# Mutating a minibinder against a Rieske 2Fe-2S protein

A phenylalanine on a strand, beside loops bearing cysteines and histidines, marked the site on the target, a Rieske 2Fe-2S domain-containing protein from Sulfolobaceae. The starting design was a 68-residue helical minibinder.

Target sequence: MPLRVRKSDIKVGEKKVFKDGEKEILVIYLGGNKFIAVNNKCPHLGCKLDKTGVIIREELICQCHFTHFSLSTGEPRKGATKKQLIIYKVNDKGDEIEVET

Starting binder sequence: SNYELYAGLTDEQMDKLMKELRKEARKELGLGGDDLSDDAIDAIIALAPYAVQQRIPAKVVAKLKAQS

Backbone model:
Amino acid sequence: MPLRVRKSDIKVGEKKVFKDGEKEILVIYLGGNKFIAVNNKCPHLGCKLDKTGVIIREELICQCHFTHFSLSTGEPRKGATKKQLIIYKVNDKGDEIEVET
Amino acid sequence: SNYELYAGLTDEQMDKLMKELRKEARKELGLGGDDLSDDAIDAIIALAPYAVQQRIPAKVVAKLKAQS
């Protein structure tokens, strides 16, 4: 079953981790009904982005080695890795979002 | 670099390390006494010059070694 998250569980500017089987999914609410879902493991060396991630504008920055990832594409823009951050599709279901993993 | 600093930590150990890094960042950047959230401190570190970003974890490592 796809991961479902109540919109009210995440405040504007927050990031929260949700379990989907063995995967951890980081859900980010940017305000204005805009939710982004990414893999919680930084693709460089596996730091957990719920703890090390910093959201600045449209980027997620992992503090372990300061890789900057586009929240729109997952592409690394600067930092220690050329590996892409996995972004999952988010479907709006009204009071919830559905994350396609 | 500081690759080894983050290796093999439990969630609890990582939480403690992040707190130590923020404490050192406040000292390095003169942010003592400010009512800044952890998120705000993390953003300031992420925008800081590379030399500052490297110096903060280096000082935390030195402190931890002195305690052993």
């Amino acid at each position: 079953m796809p991961l479902r998250v109540r919109k009210s569980d995440i405040k504007v500017g927050e990031k929260k981790v949700f379990k989907d089987g063995e995967k951890e999914i980081l859900v980010i609410y940017l305000g204005g009904n805009k939710f982004i879902a990414v893999n919680n493991k930084c693709p460089h060396l596996g730091c957990k982005l719920d703890k090390t991630g910093v959201i600045i504008r449209e980027e997620l920055i992992c503090q372990c080695h300061f890789t900057h990832f586009s929240l729109s594409t997952g592409e690394p823009r600067k930092g220690a890795t050329k590996k892409q951050l996995i972004i999952y599709k988010v479907n709006d279901k009204g009071d919830e979002i559905e994350v396609e993993t | 670099s500081n690759y080894e600093l983050y290796a093999g930590l439990t969630d609890e150990q990582m939480d403690k390390l992040m707190k130590e890094l923020r404490k050192e960042a406040r000292k390095e950047l003169g942010l003592g006494g400010d009512d800044l959230s952890d998120d705000a401190i993390d953003a300031i570190i992420a925008l800081a010059p590379y030399a500052v970003q490297q110096r903060i974890p280096a000082k935390v490592v030195a402190k931890l070694k002195a305690q052993s």

All structures and binding outcomes here were computer predictions, not measurements. Each step mutated the baseline, meaning the best binder so far.

Step 1. Met14Gln changed a residue in the binder's helix 1 that lay against target Lys51. With it, the binder was predicted to bind far more loosely, and the baseline stayed. The variant could not be placed reliably on the target. Glutamine is similar to methionine in length but polar, so this position probably needed a nonpolar side chain.

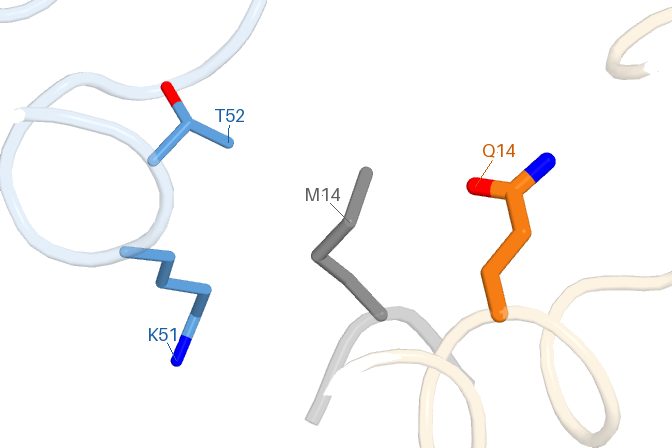
Met14Gln near target Lys51 and Thr52, with the old side chain gray, the new one orange and target residues blue. Here and below, any dashes link polar atoms that lie close in one sampled model; the text follows the consensus of the predictions, so the two can differ.

Step 2. Leu47Ala shortened a helix 2 residue that rested on target Ile56. The model suggested enhanced recognition of the target, and the variant became the baseline. Ala47 only grazed Ile56, while binder Met14, Met18 and Pro57 gained contacts with target Lys48, Lys51 and Cys64, respectively. Removing bulk may have let the other helices settle closer.

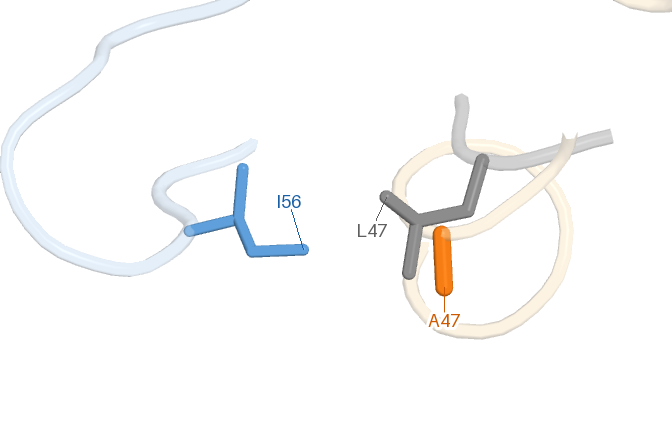
Leu47Ala beside target Ile56.

Step 3. Glu4Asp+Tyr6His+Tyr50Asp altered the N-terminal loop and helix 3. Glu4 had brushed target Leu45, Tyr6 had covered target Cys47, Cys64 and His65, and Tyr50 had met target Phe66 and Lys78 while hydrogen bonding to the Gly79 backbone. The variant was expected to fall far short of the baseline and was dropped. Asp4 had no lasting contact, His6 touched Leu45, and Asp50 formed a salt bridge with Lys78 but left Phe66. The new charge pair probably could not replace the packing of the tyrosine rings, though no mutation was isolated.

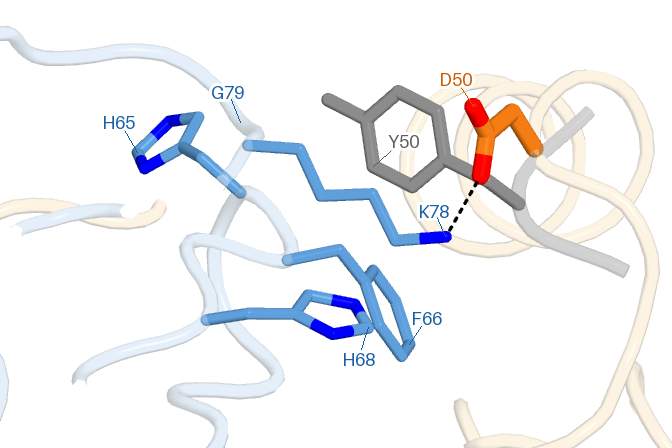
Tyr50Asp among target Phe66, His68, Lys78 and Gly79.

Step 4. Asp42Asn+Ala43His+Pro57Arg changed helices 2 and 3. Asp42 had touched target Val54 and hydrogen bonded to target Gln63, Ala43 had no regular partner, and Pro57 had rested on target Cys64 and Phe66. The modelled binder held the target more firmly, and all three mutations were carried forward. Asn42 and His43 both met Val54, and His43 hydrogen bonded to the backbone of target Ile55. Arg57 lay along target His65 and Phe66, hydrogen bonding to His65 and the Cys64 backbone. Binder Met14, Leu17 and Leu21 also gained contacts. The added hydrogen bonds plausibly helped, but the credit belonged to the set.

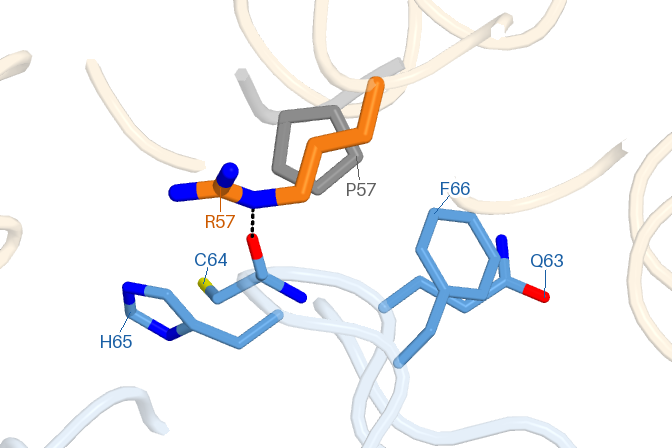
Pro57Arg beside target Gln63, Cys64, His65 and Phe66.

Step 5. Leu5Asn replaced a residue in the N-terminal loop that had no persistent contact with the target. The variant was predicted to bind as before and was not kept. Asn5 found no partner either, which probably explained why a polar side chain served as well as a hydrophobic one.

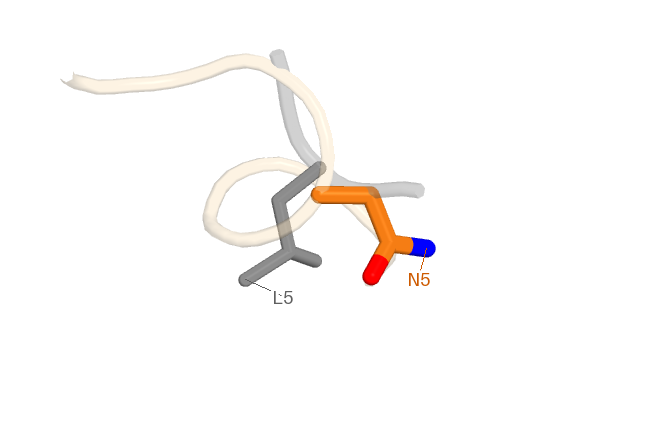
Leu5Asn, with no target residue close enough to be drawn.

Step 6. Leu21Phe+Ile45Met+Arg57Pro changed one residue in each helix. All three had touched target Phe66, with Leu21 also reaching target Gln63 and Arg57 bonding to target Cys64 and His65. The model suggested severely hindered recognition, and the baseline stood. No dependable binding arrangement emerged. Larger or reshaped side chains may have crowded Phe66, and proline could not donate arginine's hydrogen bonds, but these effects were not separated.

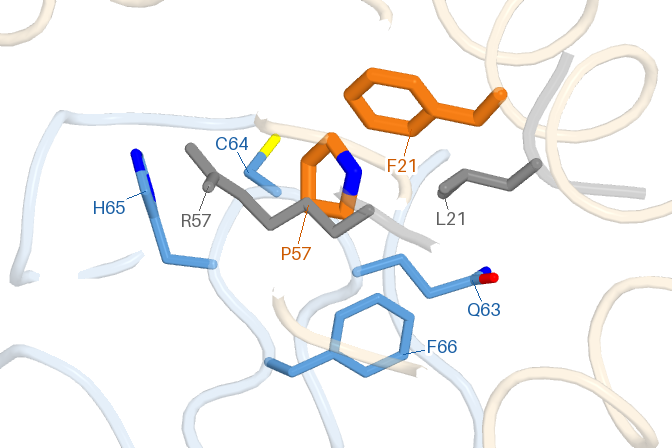
Arg57Pro and Leu21Phe around target Gln63, Cys64, His65 and Phe66.

Step 7. Gln54Met replaced a helix 3 residue that had no stable target contact in the baseline. The variant was expected to bind far less well than the baseline and was discarded. Its position on the target was uncertain. The baseline's contacts did not explain so large a loss.

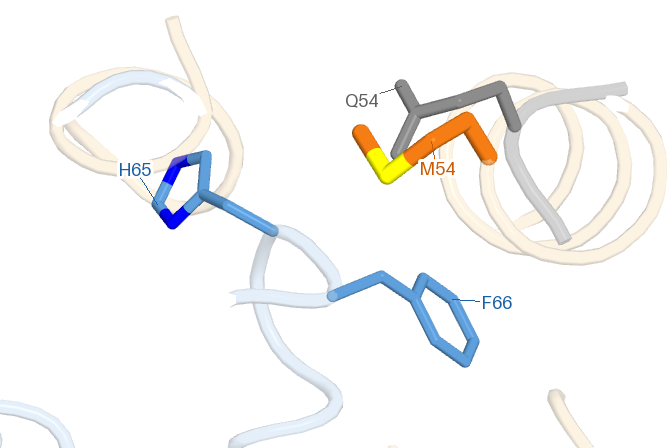
Gln54Met near target His65 and Phe66.

Step 8. Met14Arg+Leu21Met altered helix 1, where Met14 sat among target Cys47, Lys48, Lys51 and Thr52, and Leu21 met target Gln63 and Phe66. The modelled binder held the target far less firmly, and neither mutation was kept. The model found no convincing complex. A positive arginine between the target's lysines was a likely cause, although Leu21Met could have contributed.

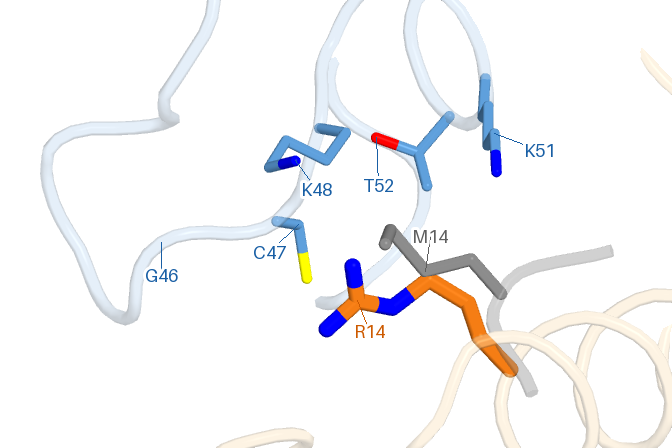
Met14Arg among target Cys47, Lys48, Lys51 and Thr52.

Step 9. Asp11Glu+Arg57Pro changed helices 1 and 3. Asp11 had formed a salt bridge with target Lys48 and touched target Lys51, while Arg57 had engaged target Cys64, His65 and Phe66. Predicted binding became much looser, so the baseline remained. The variant had no well-defined placement. The longer acid may have fitted Lys48 poorly, or proline, present before step 4, may have been costly in this newer background.

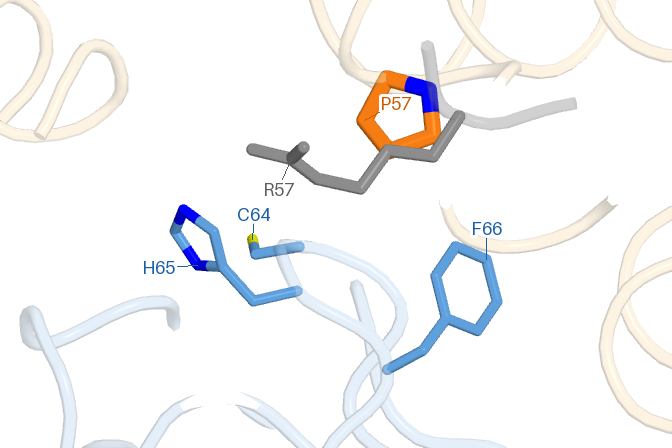
Arg57Pro beside target Cys64, His65 and Phe66.

Step 10. Met18Thr+Tyr50Leu+Gln53Val also changed helices 1 and 3. Met18 had lain on target Thr52 and Gln63. Tyr50 and Gln53 had both contacted target Phe66, hydrogen bonding to target Gly79 and His68, respectively. The model indicated much poorer recognition, and the set was dropped. No trustworthy complex was obtained. These shorter, branched side chains may have failed to reach the old partners, but the loss could not be assigned to one.

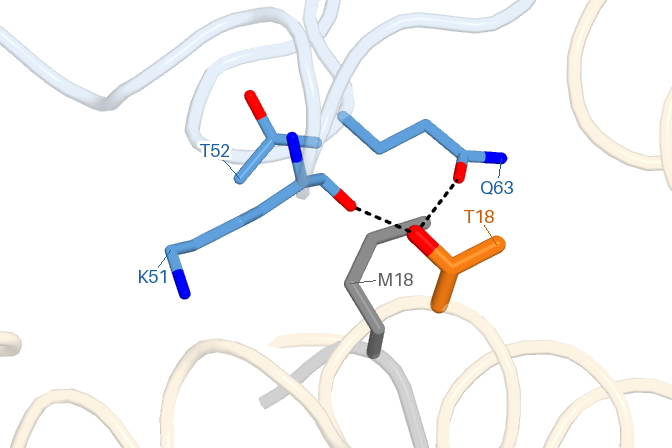
Met18Thr near target Lys51, Thr52 and Gln63.

Step 11. Met18Gln changed only the helix 1 residue lying on target Thr52 and Gln63. The variant was expected to fall well below the baseline in binding and was not retained. It could not be positioned with confidence. As at position 14, an amide probably made a poor substitute for a nonpolar chain, since burying it costs hydrogen bonds to water.

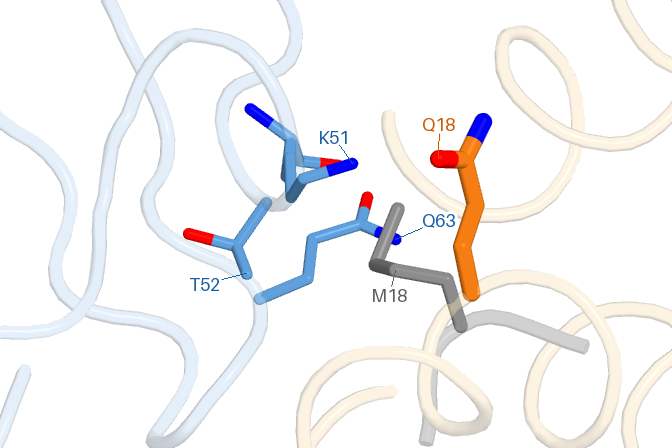
Met18Gln near target Lys51, Thr52 and Gln63.

Step 12. Arg57Ser shortened the helix 3 residue that hydrogen bonded to target Cys64 and His65 and leaned on His65 and Phe66. The modelled binder held the target about as firmly, and the baseline kept Arg57. Ser57 touched only Phe66, and binder Tyr50 lost its contact with that ring. Arginine's hydrogen bonds thus appeared dispensable, which weakened them as an explanation for steps 4, 6 and 9.

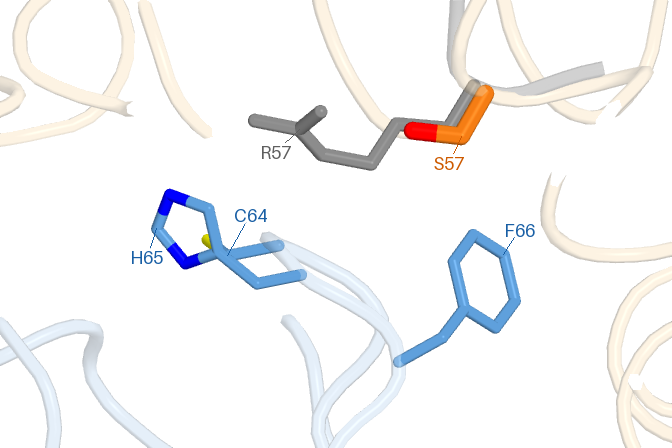
Arg57Ser beside target Cys64, His65 and Phe66.

Step 13. Met14Arg+Ala46Lys+Gln53Gly involved all three helices. Met14 had sat by target Lys48 and Lys51, Ala46 against target Val54 and Ile56, and Gln53 against target Phe66 and His68. The binder was predicted to bind far more loosely, and the baseline was unchanged. No reliable arrangement was found. Charge repulsion at position 14, a long charged chain on a hydrophobic patch at 46, and a helix-weakening glycine at 53 were all plausible causes.

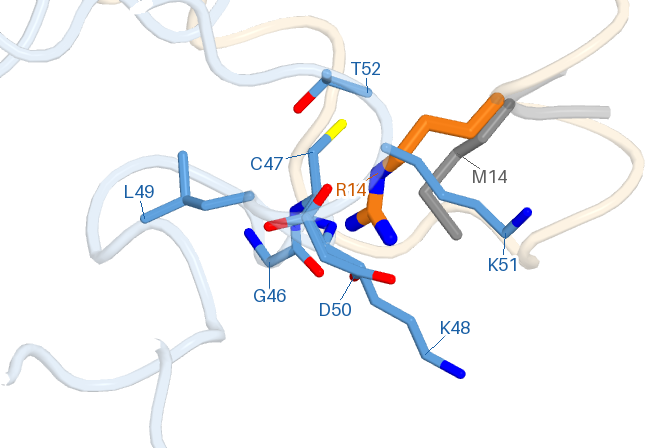
Met14Arg beside the target stretch from Gly46 to Thr52.

Step 14. Ala7Ile+Met18Tyr enlarged a loop residue that skimmed target Leu45 and the helix 1 residue on target Thr52 and Gln63. The model suggested greatly impaired recognition, and the pair was set aside. The binding geometry was unresolved. A rigid ring may not have fitted where flexible methionine did, although Ala7Ile was never tested alone.

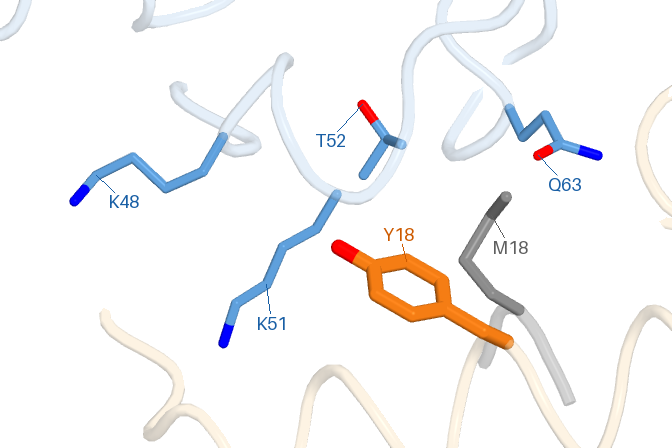
Met18Tyr among target Lys48, Lys51, Thr52 and Gln63.

Step 15. Asp15Glu+Tyr50Phe altered helices 1 and 3. Asp15 had formed a salt bridge with target Lys51, and Tyr50 had met target Phe66, Lys78 and the Gly79 backbone. The variant was expected to roughly equal the baseline and was not adopted. Glu15 kept the salt bridge, while Phe50 lost the hydrogen bond but lay against target Phe66, His68, Lys78 and Gly79. The negative charge and aromatic ring seemed to matter more than the acid's length or the hydroxyl.

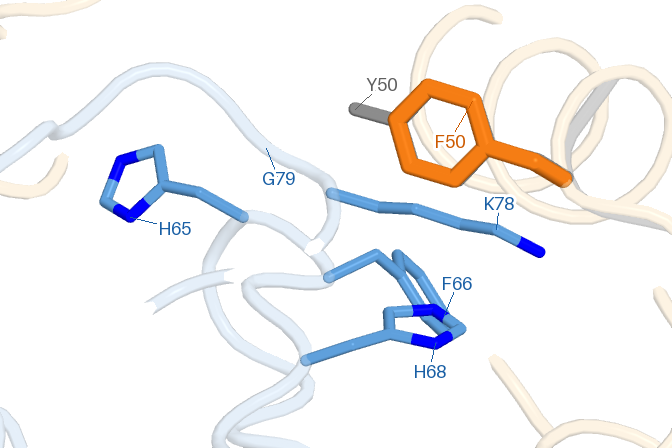
Tyr50Phe among target Phe66, His68, Lys78 and Gly79.

Step 16. Ala7Lys+Met14Ile+Tyr50Arg changed the loop residue near target Leu45, the helix 1 residue by target Lys48 and Lys51, and the helix 3 ring on target Phe66 and Lys78. The modelled binder held the target much less firmly, and the set was rejected. No clear complex formed in the model. Arginine may have been repelled by Lys78, and branched isoleucine may have fitted methionine's place poorly.

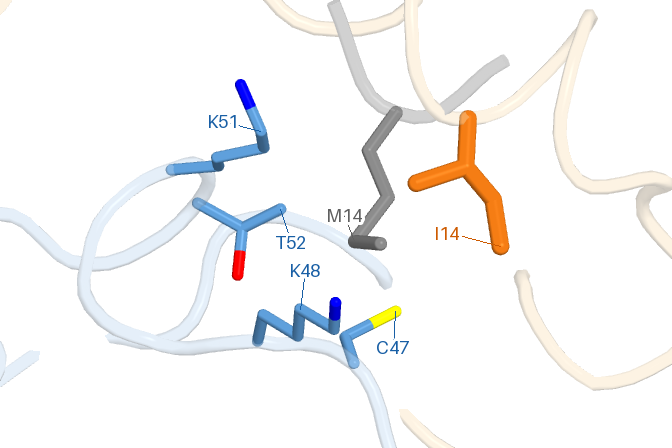
Met14Ile among target Cys47, Lys48, Lys51 and Thr52.

Step 17. Glu4Asp+Leu5Glu changed two residues in the N-terminal loop, neither in sustained contact with the target. The binder was predicted to bind more tightly, and the variant became the baseline. Both new residues brushed target Leu45, Asp4 also grazed target His65, and binder Asn42 gained a backbone hydrogen bond to target Gln63. Such light contacts hardly explained the gain, though extra negative charge may have suited this lysine-bearing site.

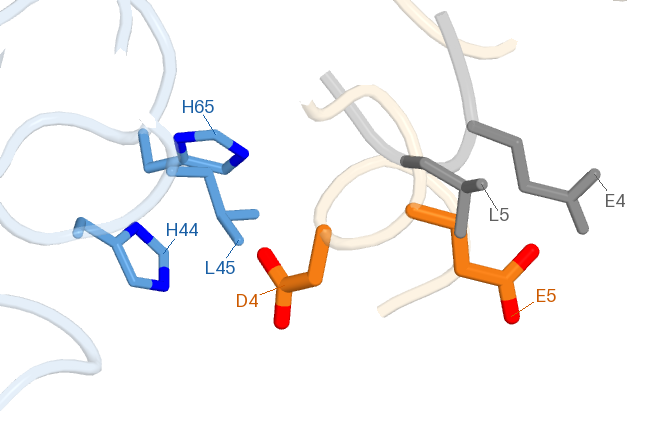
Glu4Asp+Leu5Glu near target His44, Leu45 and His65.

Step 18. Leu17Asp+Asn42Met+Arg57Ala changed one residue per helix. Leu17 had rested on target Cys64, Asn42 on target Val54 and Gln63, and Arg57 on target Cys64, His65 and Phe66. The model suggested much weaker recognition, and the baseline stayed. Asp17 lost contact, Met42 kept Gln63 but left Val54, and Ala57 touched only Phe66. Since a small residue had been tolerated at 57, suspicion fell more on the other mutations, particularly the charge replacing leucine.

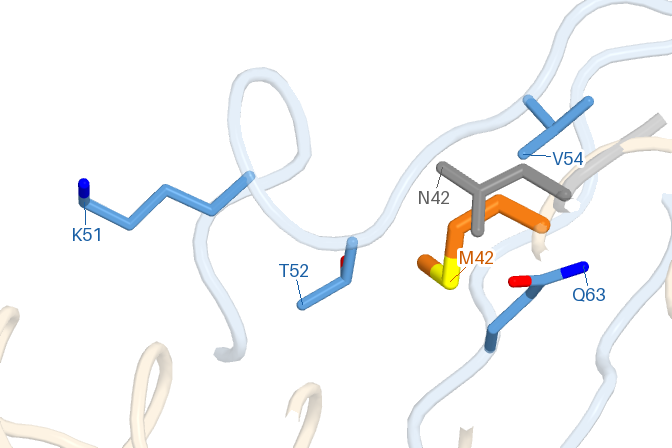
Asn42Met near target Lys51, Thr52, Val54 and Gln63.

Step 19. Asp11Met+Arg57Glu replaced the helix 1 salt-bridge partner of target Lys48 and the helix 3 residue bonded to the backbone of target Cys64. The variant was expected to fall far short of the baseline and was dropped. Met11 touched only target Lys51, which binder Met14 no longer reached, and Glu57 lay on target His65 and Phe66 without the hydrogen bond. Losing the salt bridge probably hurt, though an acid at 57 may also have been unfavorable.

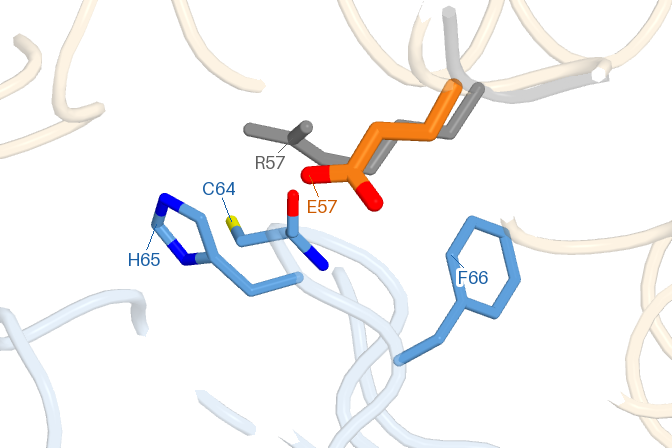
Arg57Glu beside target Cys64, His65 and Phe66.

The best design was the step 17 baseline, carrying Glu4Asp+Leu5Glu+Asp42Asn+Ala43His+Leu47Ala+Pro57Arg. It was predicted to bind far better than the start, with a confidently modelled interface.

Final binder sequence: SNYDEYAGLTDEQMDKLMKELRKEARKELGLGGDDLSDDAINHIIAAAPYAVQQRIRAKVVAKLKAQS

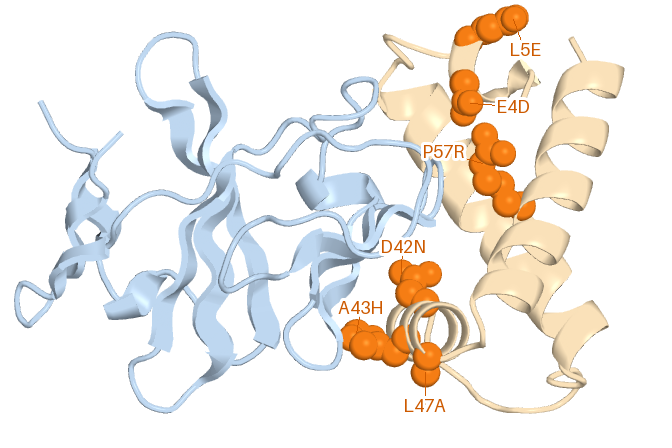
The final complex, with the target pale blue, the binder pale orange and side chains that differ from the start as orange spheres.

The predictions favored a helix 1 with acids at positions 11 and 15, facing target Lys48 and Lys51, and flexible nonpolar methionines at 14 and 18, around target Thr52. Binder Leu17 and Leu21 extended that surface to target Gln63, Cys64 and Phe66. On helix 2 they favored small residues near target Ile56, most clearly Ala47, along with Asn42 and His43, which arrived together with Arg57. Target Phe66 was surrounded by binder Leu21, Ile45, Gln53, an aromatic ring at 50, and either arginine or serine at 57. A more acidic N-terminal loop was also favored.

The clearest things to avoid in these predictions were glutamine at binder position 14 or 18 and methionine in place of Gln54, which hydrogen bonded to the backbone of target His65 in the final model. Combined mutations argued less directly against positive charges facing the target's lysines, losing the acid at 11 or the ring at 50, placing a charge at 17 or 46, and restoring proline at 57.